The binder covers a mostly helical surface, where hydrophobic side chains lie among lysines, on an N-terminal domain-containing protein of the DjlA co-chaperone type from Flavobacteriaceae.

The target sequence: METKKTLKIKFYQNLGMLLYAIAAADKQVREEEFNKFKVLVKEHWEENNDEKENTVYQIVNAFERLHKKEALNAEKYFNDFVNYRNEYPDLFTEAVRKRIMKTASLVALSFSKVNKSELIILAKLDMALKK

The starting antibody Fv: VH: EVQLQESGPSLVKPSQTLSLTCSVTGDSDWFNMWSWIRKFPGNKLEYMGYIFFLGYTNYHPSLKSRISITRDTSKNQHYLQLSSVTTEDTATYYCANGFPRYWGEGTLVTVSA VL: DIVLTQSPATLSVTPGDSVSLSCRASQSVEFLLHWYQQKSHESPRLLIKYASILLSGIPSRFSGSGSGTDFTLSINSVETEDFGMYFCQQGLSHPYTFGGGTKLEIK

Computed backbone of the complex, before any changes:
Amino acid sequence: METKKTLKIKFYQNLGMLLYAIAAADKQVREEEFNKFKVLVKEHWEENNDEKENTVYQIVNAFERLHKKEALNAEKYFNDFVNYRNEYPDLFTEAVRKRIMKTASLVALSFSKVNKSELIILAKLDMALKK
Amino acid sequence: EVQLQESGPSLVKPSQTLSLTCSVTGDSDWFNMWSWIRKFPGNKLEYMGYIFFLGYTNYHPSLKSRISITRDTSKNQHYLQLSSVTTEDTATYYCANGFPRYWGEGTLVTVSA
Amino acid sequence: DIVLTQSPATLSVTPGDSVSLSCRASQSVEFLLHWYQQKSHESPRLLIKYASILLSGIPSRFSGSGSGTDFTLSINSVETEDFGMYFCQQGLSHPYTFGGGTKLEIK
């Protein structure tokens, strides 16, 4: 029973967890960074249709849940996202993949100097989405 | 697809500031890093630095005191300023985007008295 | 600074030959090593990203391998349009650096 609506919700939840994994690749996410993340998600994922708020809410809520409990296992959330992508490849059109990569790079690289852990996880994501 | 075009002077005198403009058309790469790279006589390439989408910059340590990279998103342009140039700054200057994945055509800048 | 050492400096071949170009890093760059081709009076062109991922539009005779410190660009059955300079570049550790290049030329 997975309806298209349920699969879309799970997609946005997995995206939120992925973005947390990227933001927390080598350090804890600071509250200032979380606040900038919320603005960034709204700017890039807000839809101009009836479900726009559900999209942003699902992404931010998933990230926030991990942020509040200070989850540190970035590799787990990254791998969960890749497994979800491999299970439901039709959800990951070229346009969606570009959007994911752009958001991920903005999360990783907007708040501080580029660090090695973030570059590595972005490269791994780029490779995983290309296949 | 992104296209990049450098513009600016081809000759600059020592001690002056080299100013170059990169004009960008098309969609940027997802890796929103806008950079300047130069190729010296003798085929040595140097990654001078970059500006990231929200204005964060990172510069080659040897240039940090003399370099400024800025961006005007409304014009879709980014800029290089390199102050206090010497003849050792003579090179072909490229603007670039991504890894870099996309490169401009390059512009030769000669520093000469 | 991570130094990338490319060898050989010049490689003279006949079209149809298969060749390998070496790039060695002074410290690990993981897999964030990229290969560029530059022909005379042209800008560099990205051939391979992440050590082994061929860019769209690049002929399948090009391939890349390696990780950490030792990397190889291979060209299977060199064609006349392949002659030119080849540079490796690391994108892991700032400042990002390029190798000194390998010139691929006709024998």

Nothing here is measured: the structures are computed, and the effect of each substitution is inferred from them. Numbering runs sequentially along each chain. At the start, heavy-chain loops cover the target around S105, L106 and L109, while light-chain loops cover the stretch from K116 to M127.

Heavy-chain F31 rests against target L109 and L119, and light-chain S93 grazes target K116. True or false: heavy-chain F31V with light-chain S93E would boost predicted affinity? False; it goes down. E93 forms a salt bridge with K116, but V31 finds no steady contact, and heavy-chain W30 loses its hold on target S105. Those losses probably outweigh the new charge pair, and the starting design stays.

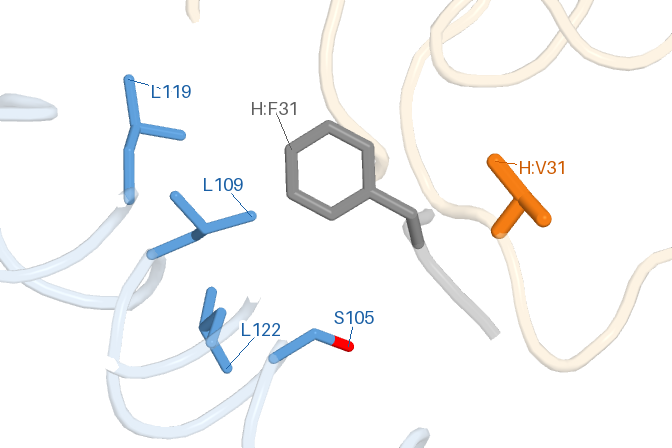
Heavy-chain F31V near target S105, L109 and L119, with the old side chain gray, the new one orange and the target blue. In every panel, a dashed line is a polar contact in that particular model; the text follows the consensus of the predictions, so the two can differ.

Light-chain Y50 lies against target A123, D126 and M127 and hydrogen-bonds to D126; heavy-chain M33 has no steady contact. Which direction does predicted binding move with heavy-chain M33S and light-chain Y50F? Sharply downward. The model cannot place this variant with confidence. Phenylalanine lacks the hydroxyl that bonds to D126, a plausible cost, though M33S may also disturb its own loop.

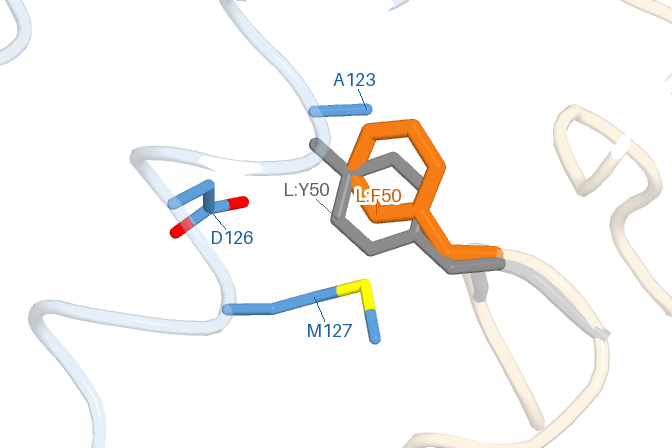
Light-chain Y50F, overlaid on the earlier pose, with target A123, D126 and M127.

Heavy-chain F52 contacts target L106 and L109, heavy-chain F53 contacts L106, and light-chain H94 has no steady partner. What verdict describes the predicted consequence of heavy-chain F52T and F53S with light-chain H94F? Improvement. T52 keeps L109, S53 only brushes L106, and F94 makes no steady contact, while heavy-chain N32 now reaches L106. Smaller side chains may let the loops settle better, though no substitution can be credited alone. All three carry forward in the best design so far.

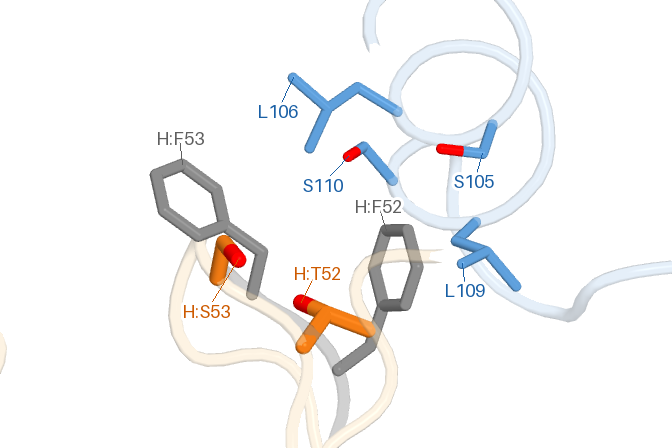
Heavy-chain F52T and F53S beside target S105, L106, L109 and S110.

Heavy-chain Y56 now sits against target S110, and light-chain Y50 still bonds to target D126. Is it true that heavy-chain Y56W with light-chain Y50R would raise predicted affinity? No; it falls steeply, and no reliable pose emerges. Arginine could in principle pair with aspartate, but it may replace the ring poorly against target A123 and M127. The bulkier tryptophan could share the blame.

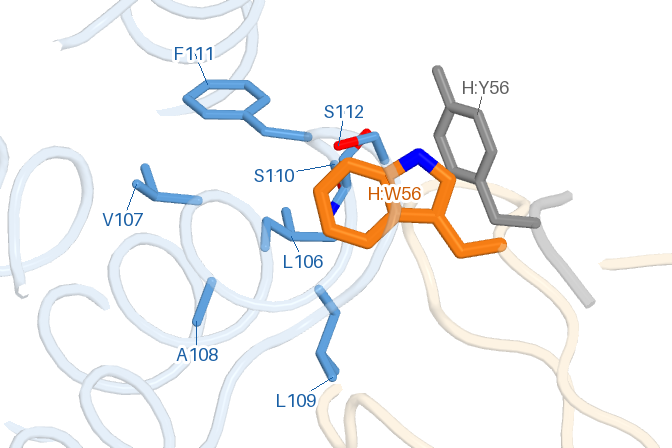
Heavy-chain Y56W, overlaid on the earlier pose, beside target residues L106 through S112.

Heavy-chain F31 now only skims target S105 and L122, heavy-chain N32 contacts target L106, and light-chain Y50 is as before. Which way does computed binding go with heavy-chain F31V and N32H plus light-chain Y50M? Downward. V31 meets target K102, and H32 meets S105 and L109. M50 preserves the packing on target A123 and M127 but loses the hydrogen bond to D126, which may explain part of the drop.

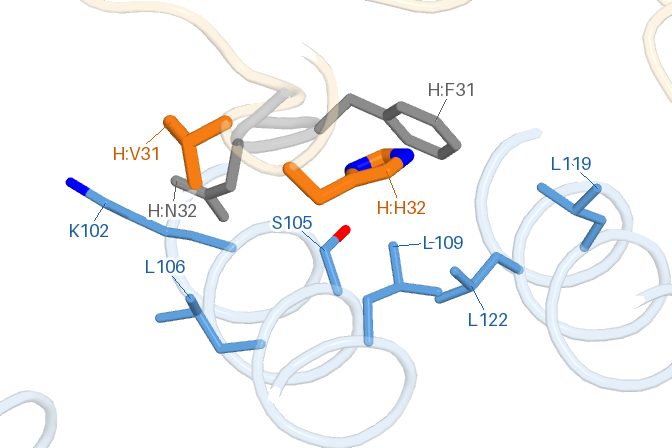
Heavy-chain N32H and F31V with target K102, S105, L106 and L109.

On the light chain, E30 touches target I120, L32 touches L119, I120 and A123, and L92 touches K116 and I120. What is predicted for light-chain E30A, L32Y and L92I? Decline, and a large one, leaving the binder's position uncertain. All three old residues meet I120, so the cause is hard to separate. One possibility is that tyrosine is too large for the space L32 fills.

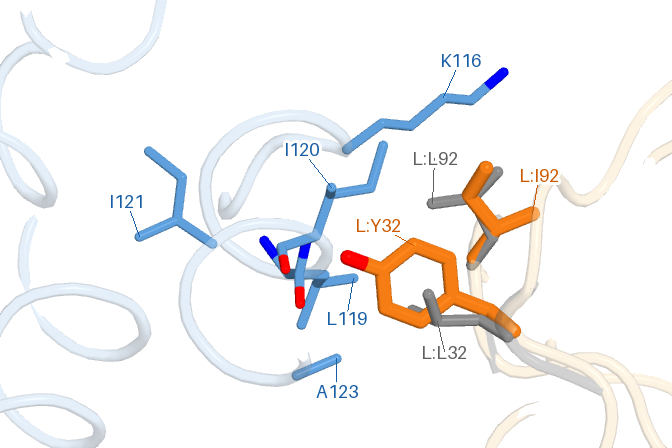
Light-chain L32Y and L92I, overlaid on the earlier pose, near target K116, L119, I120 and A123.

Heavy-chain W30 lies across target M101, S105 and D126, with a backbone hydrogen bond to S105, while light-chain Y50 holds A123, D126 and M127. True or false: heavy-chain W30F with light-chain Y50S would strengthen modelled binding? False; it weakens greatly, with no dependable pose. Both side chains shrink, plausibly stripping support from around D126, though their separate effects are unknown.

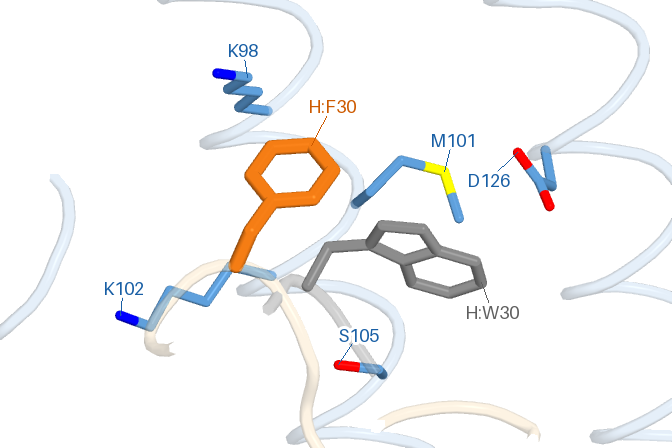
Heavy-chain W30F, overlaid on the earlier pose, with target M101, K102, S105 and D126.

Light-chain L92 leans on target K116 and I120, and light-chain S93 hardly reaches K116. Where does predicted binding move with light-chain L92I and S93E? Upward. I92 keeps the same partners, E93 forms a salt bridge with K116, and across the interface heavy-chain D27 gains one with target K98. Matching acids to lysines likely helps, although neither substitution is tested alone. Both have appeared in weaker variants, which suggests their companions were responsible there. Both join the best design so far.

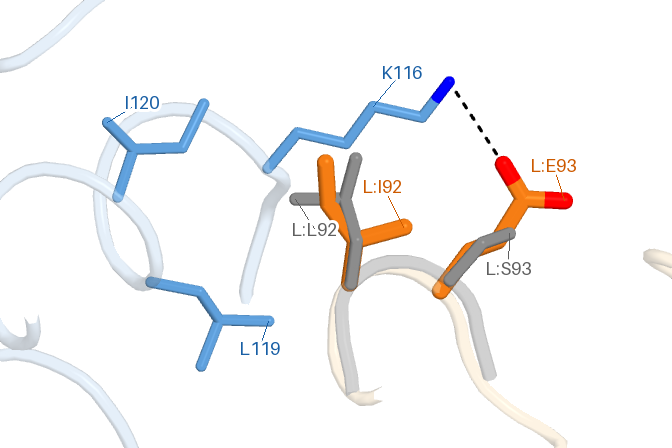
Light-chain L92I and S93E beside target K116, L119 and I120.

Heavy-chain D29 lies at the fringe of target K98 and K102, and heavy-chain M33 now contacts target L109. Which word sums up the computed effect of heavy-chain D29I and M33F? Decline. I29 packs against K98, F33 keeps L109, and heavy-chain F31 gains K102. However, heavy-chain D27 loses its salt bridge to K98, and heavy-chain N32 its hydrogen bond to target S105. Removing an acid beside these lysines may be the costly step.

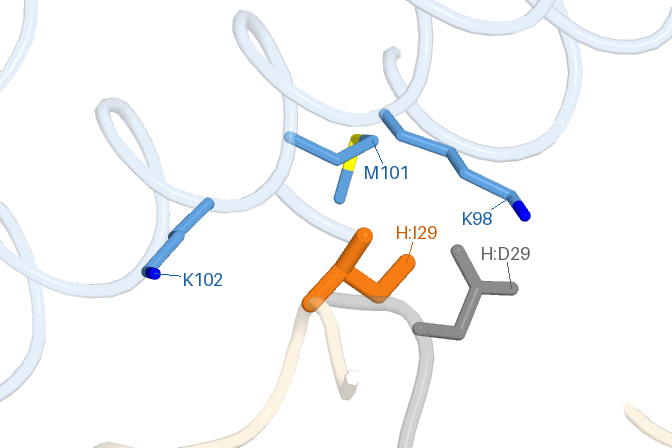
Heavy-chain D29I near target K98, M101 and K102.

On the heavy chain, N32 hydrogen-bonds to target S105 and the K102 backbone, M33 contacts target L109, and Y56 bonds to the target's S110 backbone. True or false: heavy-chain N32A, M33F and Y56N would lift predicted affinity? False; it stays about level, so none is kept. A32 and N56 make only glancing contacts, and F33 shifts to target V114. New contacts may compensate: heavy-chain S28 with target K98, F31 with L119, and L54 with L109. Since M33F is tolerated here, suspicion in the previous trial leans toward D29I.

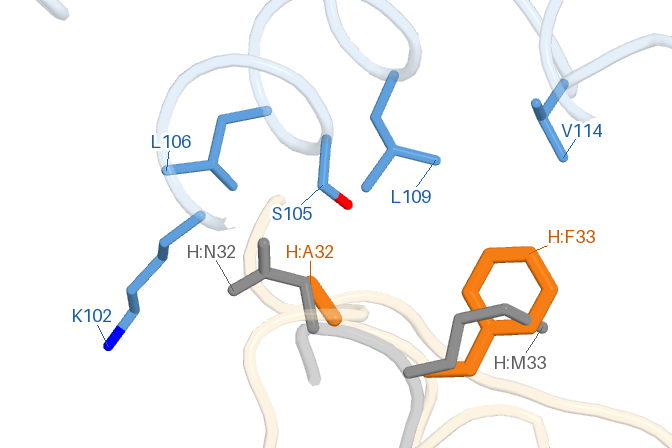
Heavy-chain N32A and M33F with target S105, L106, L109 and V114.

In the best design so far, heavy-chain F31 has no steady contact, while heavy-chain N32 and Y56 bond to the target as just described. Which direction does modelled binding take with heavy-chain F31E, N32A and Y56N? Neither; it stays roughly flat. E31 meets target K102 and L106, A32 packs on S105, L106 and L109, and N56 retains the bond to S110. Heavy-chain D27 adds a salt bridge to K102. The gains seem only to offset the lost hydrogen bonds of N32.

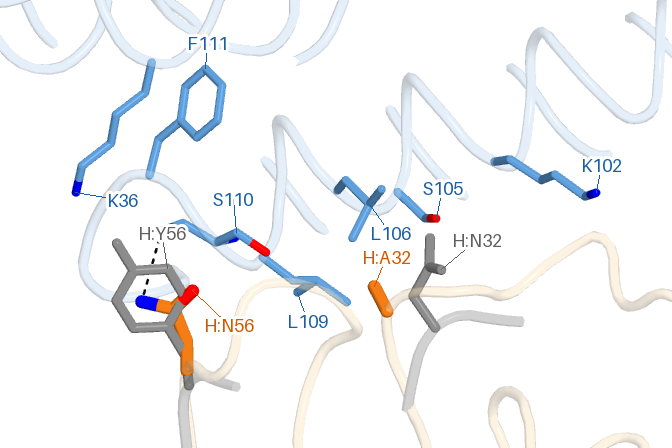
Heavy-chain N32A and Y56N near target K102, S105, L106, L109 and S110.

Heavy-chain D29 skirts target K98 and K102, and heavy-chain Y50, distinct from its light-chain namesake, grazes target V114. What verdict fits the prediction for heavy-chain D29Y and Y50L? Decline. Y29 hydrogen-bonds to target H44 and, through its backbone, to K102, while L50 has no steady contact. Heavy-chain D27 again loses target K98, and heavy-chain W30 loses D126. Both replacements of D29 accompany the same broken salt bridge, suggesting that this aspartate helps position the loop.

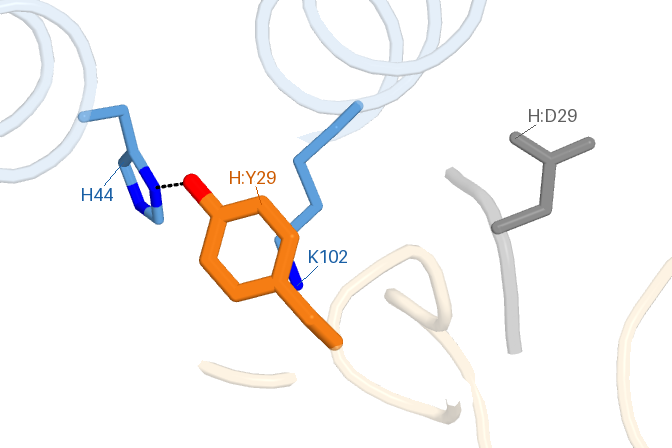
Heavy-chain D29Y with target H44 and K102, the old binder overlaid on the new pose.

Heavy-chain F31 and R101 lack steady partners, while heavy-chain N32 holds target K102, S105 and L106. Is it true that heavy-chain F31E, N32A and R101E would increase predicted affinity? No; it is about unchanged. E31 brushes K102, A32 contacts K102 and L106, and E101 stays out of contact. Heavy-chain W30 trades target M101, S105 and D126 for K98 and R99. The contacts do not explain why so large a shift costs so little.

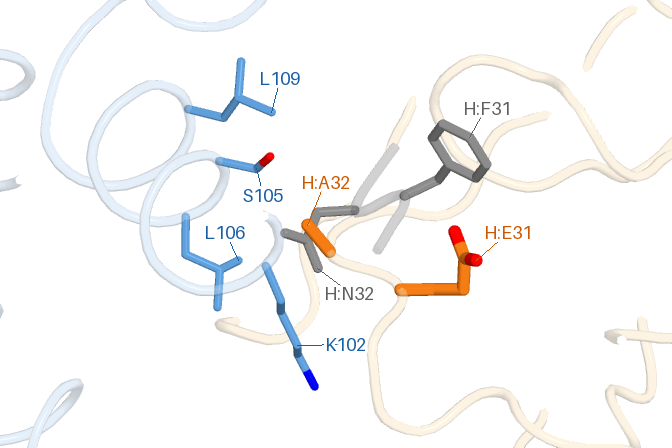
Heavy-chain N32A and F31E beside target K102, S105, L106 and L109.

Heavy-chain Y56 bonds to the backbone of target S110, and light-chain Y50 to target D126. Which way does predicted binding move with heavy-chain Y56I and light-chain Y50R? Far downward, with no trustworthy pose. Every variant replacing light-chain Y50 fares worse, pointing to its ring and hydroxyl together, although it is never changed alone and Y56I may contribute.

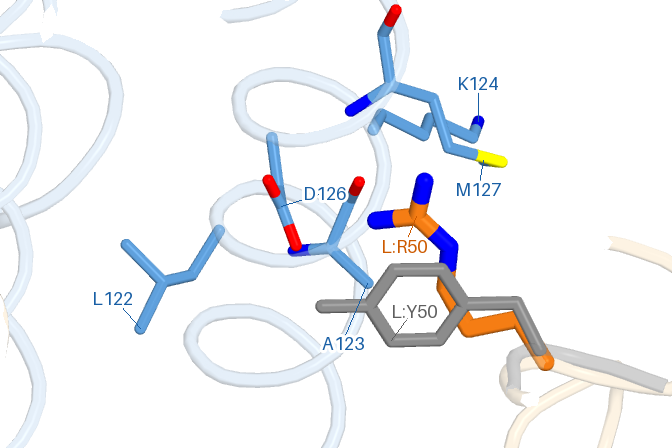
Light-chain Y50R, overlaid on the earlier pose, near target A123, K124, D126 and M127.

The best design overall comes from the eighth trial and is predicted to bind better than the start, with a confidently modelled interface. It carries heavy-chain F52T and F53S and light-chain L92I, S93E and H94F.

Its sequence: VH: EVQLQESGPSLVKPSQTLSLTCSVTGDSDWFNMWSWIRKFPGNKLEYMGYITSLGYTNYHPSLKSRISITRDTSKNQHYLQLSSVTTEDTATYYCANGFPRYWGEGTLVTVSA VL: DIVLTQSPATLSVTPGDSVSLSCRASQSVEFLLHWYQQKSHESPRLLIKYASILLSGIPSRFSGSGSGTDFTLSINSVETEDFGMYFCQQGIEFPYTFGGGTKLEIK

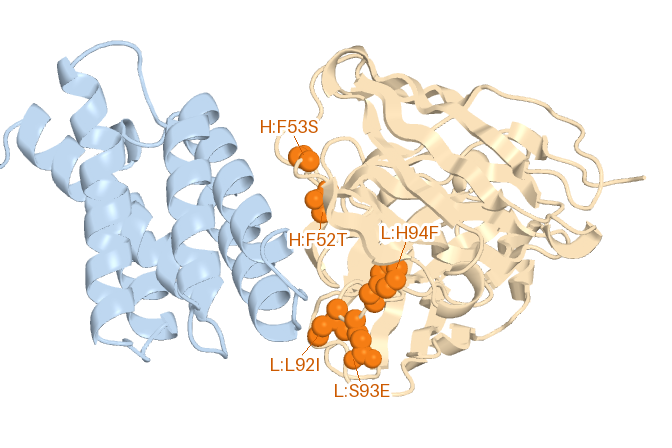
The final complex, with the target pale blue, the binder pale orange and the side chains that differ from the start as orange spheres.

What, then, does this target want? The predictions favor hydrophobic cover over its I120, A123 and M127, supplied by light-chain F31, L32, I53 and I92, with light-chain Y50 and K49 giving target D126 a hydrogen bond and a salt bridge. They favor acids by the flanking lysines: light-chain E93 at target K116, and heavy-chain D27, with D29 retained, at target K98.

Around target M101 to S110, they favor keeping heavy-chain W30 and using small polar residues at heavy-chain 52 and 53, while heavy-chain 32 and 56 tolerate some smaller replacements. With the caution that substitutions always come in groups, they argue against replacing light-chain Y50, enlarging light-chain L32, or putting valine at heavy-chain 31 or a bulky uncharged residue at heavy-chain 29.